Biochemist: The target is a NEAT domain-containing protein from Bacillota: MSKFKRFLAVFLAAAMTLSGASYADDAVPAETAETGTDAVAPISNNYYNTPIARLTNKGNGKMSIYFSITAKYKMKKLGATSVNIYKNGKFYTYFFYSQSGWEDIMAYNTTSMSFTKSYTGSTGASYYVVVAAFAYNGSSEKSEQAITNTINT

The starting design is a 65-residue minibinder: DEEKRRLYKELIKKAKKKGLRIYLLGPRPPSDDDYDAMVIVFEYKGEVYAVEDAEDAKEALKLLQ

How does it sit?

Structural biologist: Its third strand pairs with the target backbone at K5 and F7, its first two strands cover target F91, Y94 and F96, and its second helix meets target F4. Structures and outcomes here are computed, not measured: each binding change reflects how a structure prediction model rates the interface.

Biochemist: Take P to V at position 27 with E to F at 52.

Structural biologist: Binder P27 touches target F91, while E52 salt-bridges target K5 and hydrogen-bonds to Y94. The pair is predicted to destabilize the complex greatly, leaving no reliable placement. Phenylalanine can make neither polar bond, which may contribute.

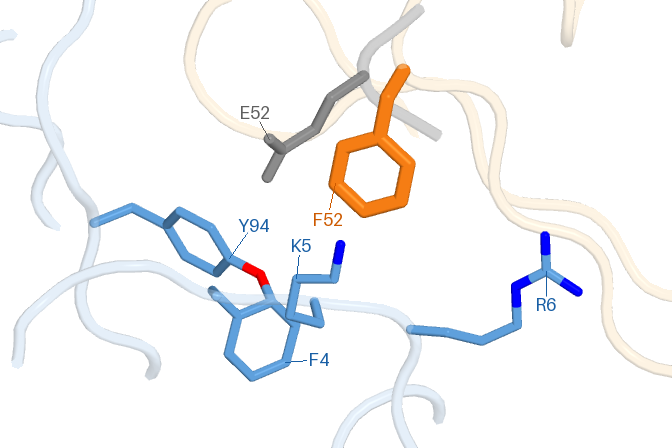
E to F at 52 near target K5 and Y94, with the old side chain gray, the new orange and target residues blue. Throughout, dashed lines are the polar contacts of just the one model drawn; the discussion ignores those that don't recur across predictions.

Biochemist: And Y to I at 23 with A to V at 50?

Structural biologist: Y23 lies against target M16, T81 and F96; A50 pairs with target K5's backbone. By the model, this design is far less likely to bind, and its position is uncertain. Losing the ring or crowding the strand pairing could be responsible.

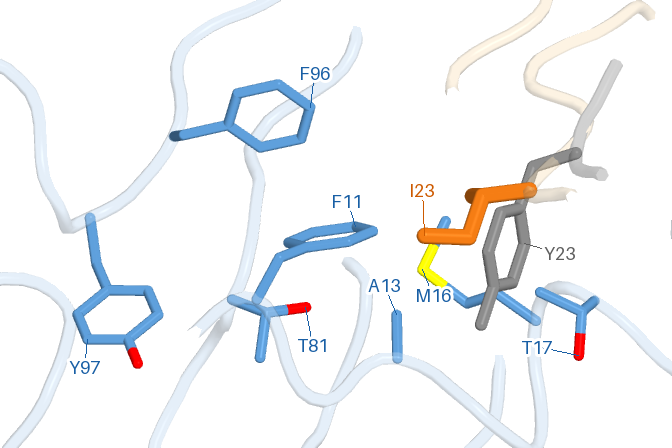
Y to I at 23, with target M16, T81 and F96.

Biochemist: What about M to E at 38 with G to V at 46?

Structural biologist: M38 has no steady contact, and G46 grazes target A9 and V10. These mutations are predicted to stabilize the complex, so this becomes the parent. The binder shifts: E38 meets target F91 as P27 leaves it, R28 reaches target I147, and V46 only brushes A9. Neither mutation can be credited alone.

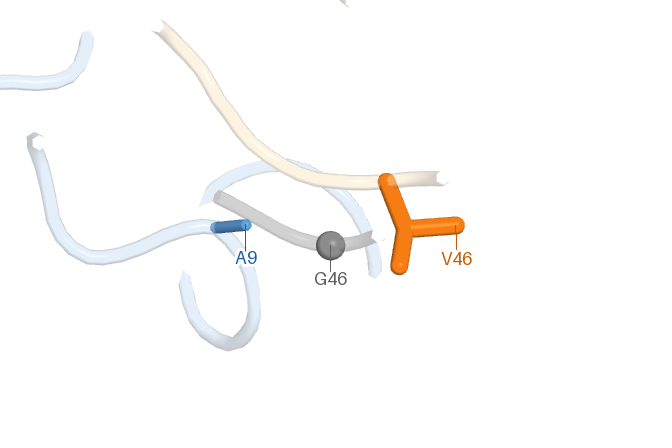
G to V at 46, beside target A9.

Biochemist: E to V at 38 with A to F at 60?

Structural biologist: E38 rests on target F91, and helical A60 on target F4. Binding is far less likely, by the model, with no dependable pose. A ring may not fit where alanine sits, though E38 is also lost.

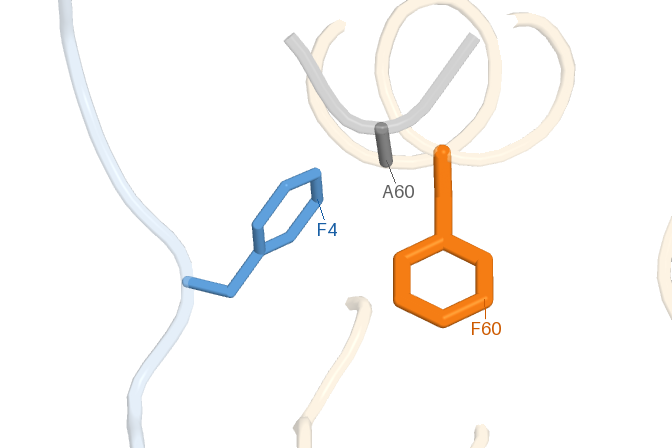
A to F at 60, beside target F4.

Biochemist: V to F at 41 alone?

Structural biologist: V41, in the second strand, touches target F96. The prediction is a strongly destabilized complex with no clear arrangement. Phenylalanine is probably too bulky here.

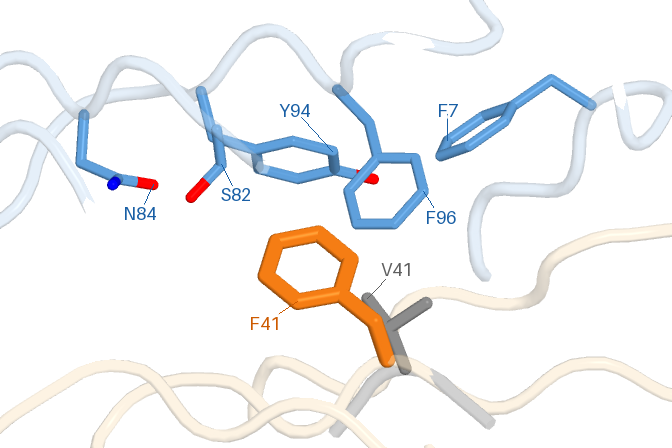
V to F at 41, near target Y94 and F96.

Biochemist: P to F at 29 with D to P at 56?

Structural biologist: P29 skims target Q145; D56 contacts target K3 and F4, hydrogen-bonding to F4's backbone. The model finds binding much less likely and cannot place the binder reliably. Proline cannot keep that bond and may distort the helix.

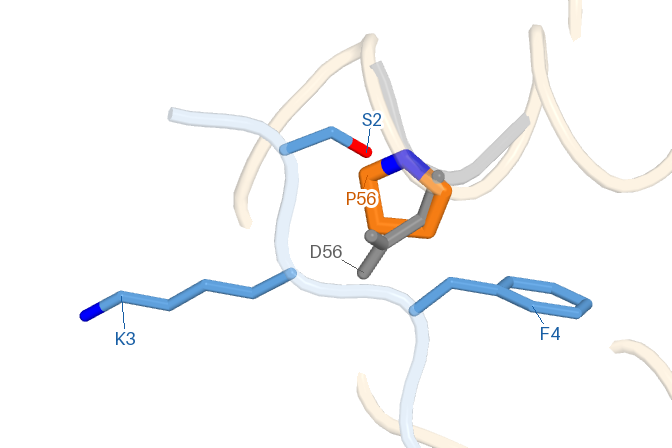
D to P at 56, laid onto the parent's pose near target K3 and F4.

Biochemist: Y to D at 49 with A to Q at 50?

Structural biologist: Both are in the third strand, Y49 against target F4 and A50 paired with target K5. A large destabilization is predicted, and the pose is unresolved. Aspartate suits strands poorly, and glutamine may crowd this one.

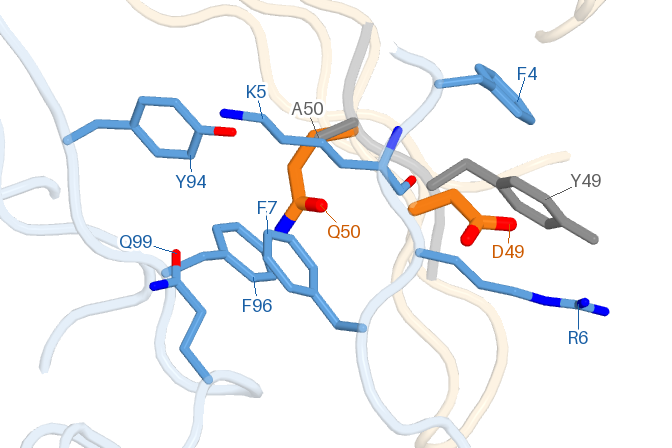
Y to D at 49 and A to Q at 50, laid onto the parent's pose near target F4 and K5.

Biochemist: V to L at both 41 and 48?

Structural biologist: Both touch target F96; V48 also meets target L12 and pairs with F7. This design is less likely to bind, by the model. L41 adds target Y94 and L48 trades L12 for A9, but the binder shifts and R28 loses target I147. The longer side chains may push the surfaces out of fit.

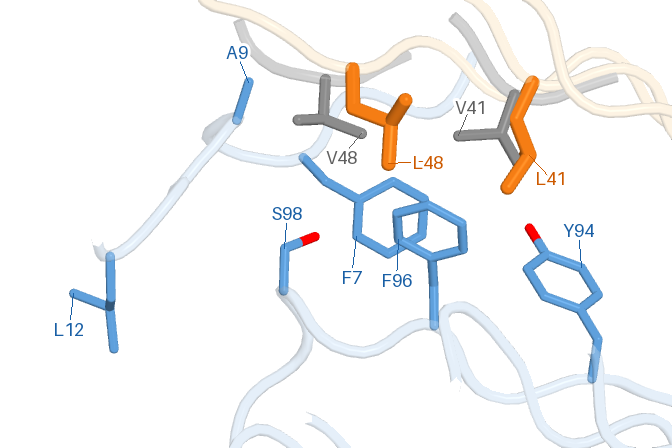
V to L at 41 and 48, with target F7, Y94 and F96.

Biochemist: E to R at 52?

Structural biologist: E52 bonds with target K5 and Y94. Reversing its charge is predicted to destabilize the complex severely, and no trustworthy pose emerges. Repulsion from the lysine likely replaces attraction.

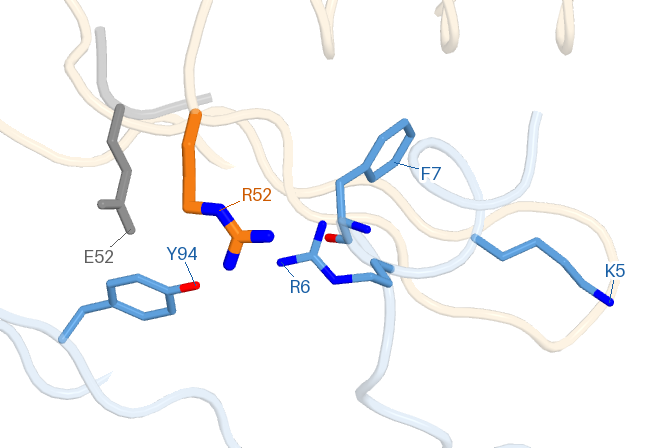
E to R at 52, near target K5 and Y94.

Biochemist: L to K at 25?

Structural biologist: L25, in the first strand, nestles against target F91 and Y94. With lysine, the model makes binding far less likely and the placement doubtful. Burying a charge in this aromatic patch is probably costly.

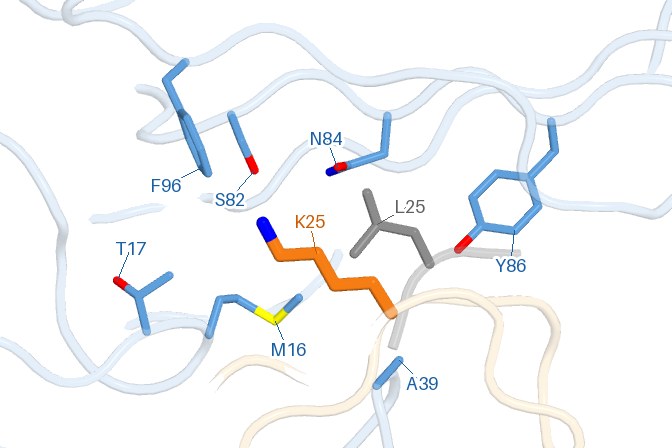
L to K at 25, with target S82, N84, Y86 and F96.

Biochemist: I to V at 22 with R to Y at 28?

Structural biologist: I22 has no steady contact. Loop residue R28 touches target Y86, Y128, V130 and I147, hydrogen-bonding to the first two. The combination is predicted to stabilize the complex and is carried forward. In a shifted pose, Y28 keeps the backbone bond to Y86 and trades Y128 for Q145, while V22 grazes target S22 and Y23. A ring plausibly suits this largely hydrophobic patch, though its effect isn't isolated.

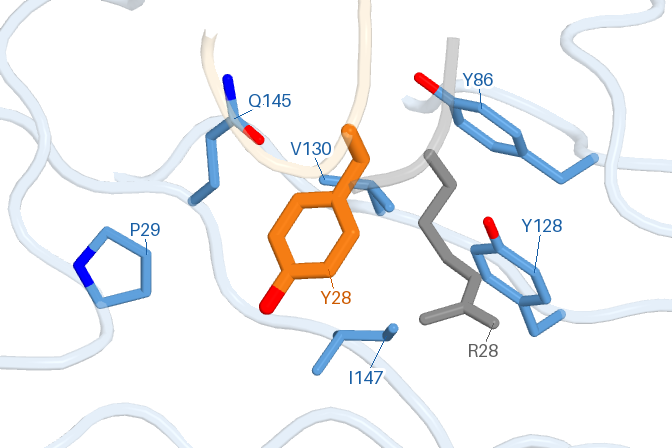
R to Y at 28, among target Y86, V130, Q145 and I147.

Biochemist: R to V at 21 with E to D at 59?

Structural biologist: Here R21 only brushes target E141, and E59 touches target F4. The design is about as likely to bind, by the model, so the parent stays. V21 skims target M16, L18 and G20, and D59 hydrogen-bonds to target S2. Small gains and losses may cancel.

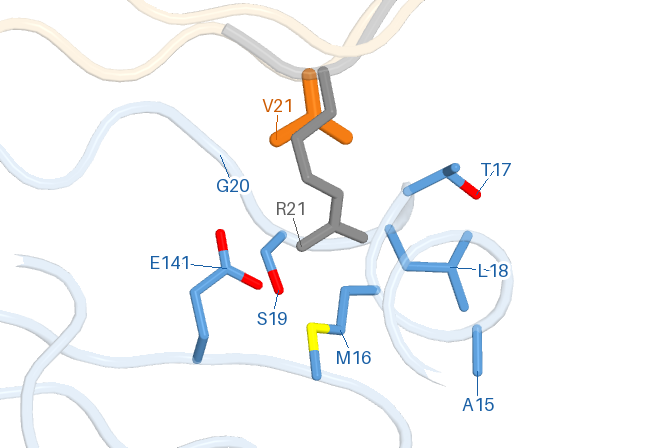
R to V at 21, near target M16, L18 and E141.

Biochemist: E to R at 38 with A to R at 60?

Structural biologist: They contact target F91 and F4, respectively. The predicted effect is destabilizing. R38 still meets F91, but R60 has no steady partner, and binder Y49 and D56 also lose F4. Arginine may dislodge that end of the interface.

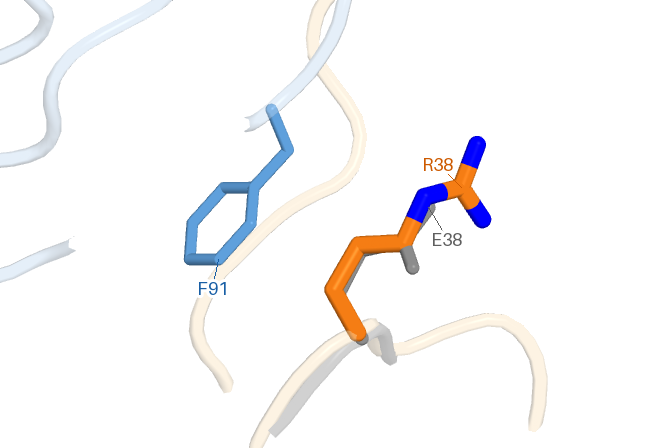
E to R at 38 beside target F91, with the parent laid onto the new pose.

Biochemist: Y to F at 49 with E to R at 52?

Structural biologist: Y49 touches target F4 and R6; E52 bonds with target K5 and Y94. Binding becomes much less likely, by the model. F49 keeps only R6, and R52 sits near K5's positive charge, supporting the repulsion inferred earlier.

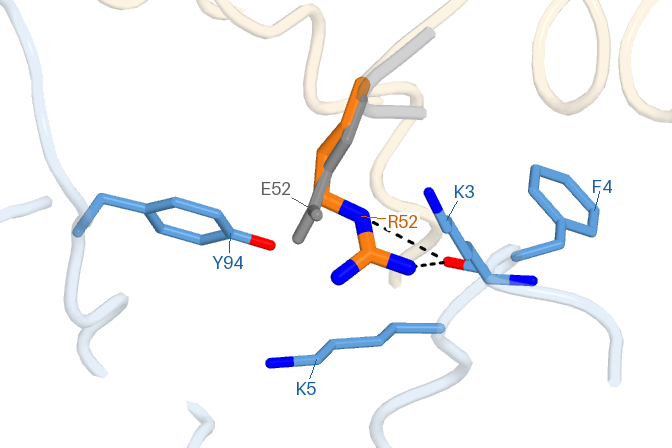
E to R at 52, with target F4, K5 and Y94.

Biochemist: Y to H at 49 with E to R at 55?

Structural biologist: Y49 lies against target F4 and R6, while helical E55 has no steady contact. The complex is predicted to be greatly destabilized, with no settled pose. Added positive charge may disfavor the target's basic N-terminal stretch, but either mutation could be responsible.

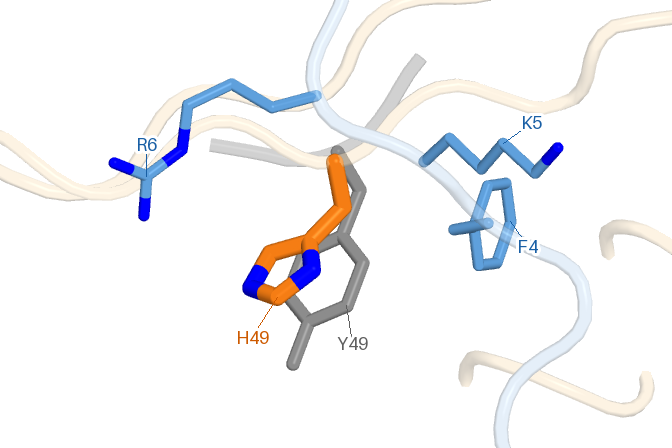
Y to H at 49, near target F4, K5 and R6.

Biochemist: L to T at 24?

Structural biologist: L24, in the first strand, grazes target A24 and D25. Threonine makes binding more likely, by the model, and this becomes the parent. The pose shifts, yet T24 has no steady partner, so its contacts don't explain the gain.

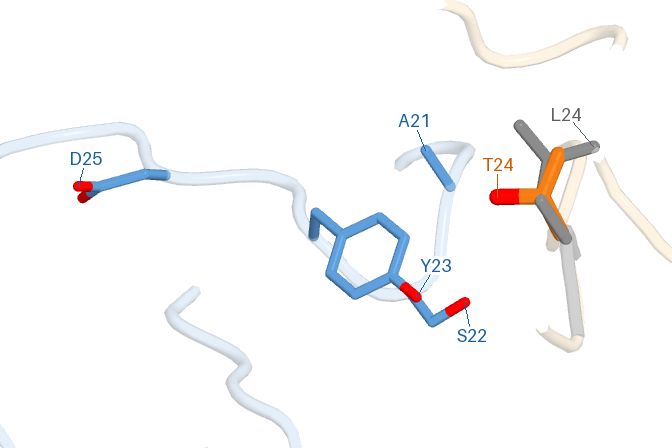
L to T at 24, near target S22, Y23 and D25.

Biochemist: V to G at 22 with E to L at 38?

Structural biologist: V22 has no steady contact, and E38 rests on target F91. Strong destabilization is predicted, without a credible pose. Glycine may loosen the first strand, though losing E38 could also matter.

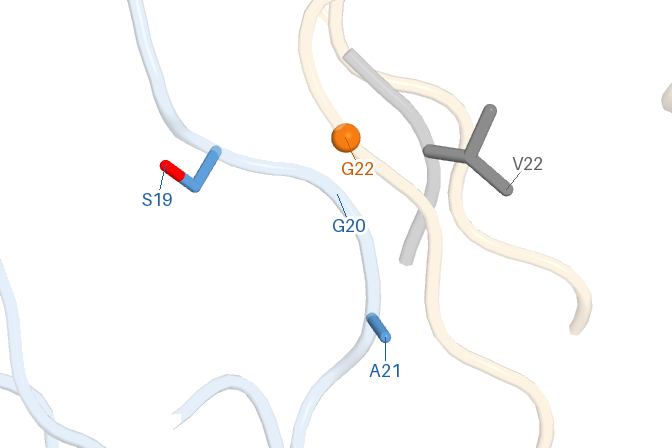
V to G at 22, laid onto the parent's pose near target S19, G20 and A21.

Biochemist: E to Y at 43?

Structural biologist: E43, in the second strand, has no steady partner. The model rates this design less likely to bind. Y43 reaches target Y23, D26 and F96, but binder L25 loses target F91 and V48 loses F96. The new contacts seem to displace more useful ones.

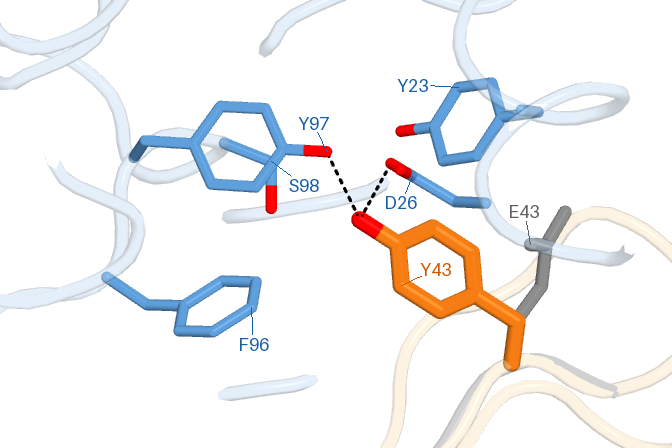
E to Y at 43 near target Y23, D26 and F96, with the parent laid onto the new pose.

Biochemist: Which design is best overall?

Structural biologist: The one carrying V22, T24, Y28, E38 and V46. It has a confidently predicted interface and is far more likely to bind than the start, by the model. Its sequence is: DEEKRRLYKELIKKAKKKGLRVYTLGPYPPSDDDYDAEVIVFEYKVEVYAVEDAEDAKEALKLLQ

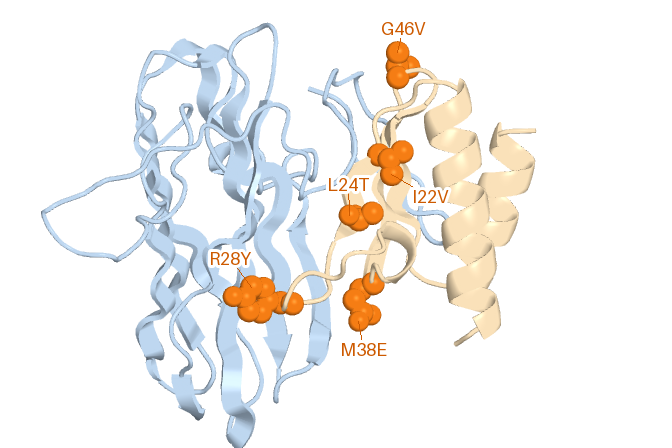
The final complex, with target pale blue, binder pale orange and changed side chains as orange spheres.

Biochemist: So what does this target want?

Structural biologist: The predictions favor a close-fitting, mostly hydrophobic face over target F91, Y94 and F96, made from binder Y23, L25, V39, V41 and V48, with E38 alongside F91. Position 25 favors leucine over lysine, and 41 a compact side chain. Binder Y28 covers target Y86, V130 and I147, R21 salt-bridges target E141, and small A50 pairs with target K5's backbone. Glutamate is favored at 52, bonding to target Y94 and, in earlier poses, K5. Away from direct contact, threonine is favored over leucine at 24.

The predictions argue against positive charge at 25 or 52 and added rings at 41 or 43. Replacing Y49 or enlarging A50 or A60 also looks risky, though those mutations only appear in pairs.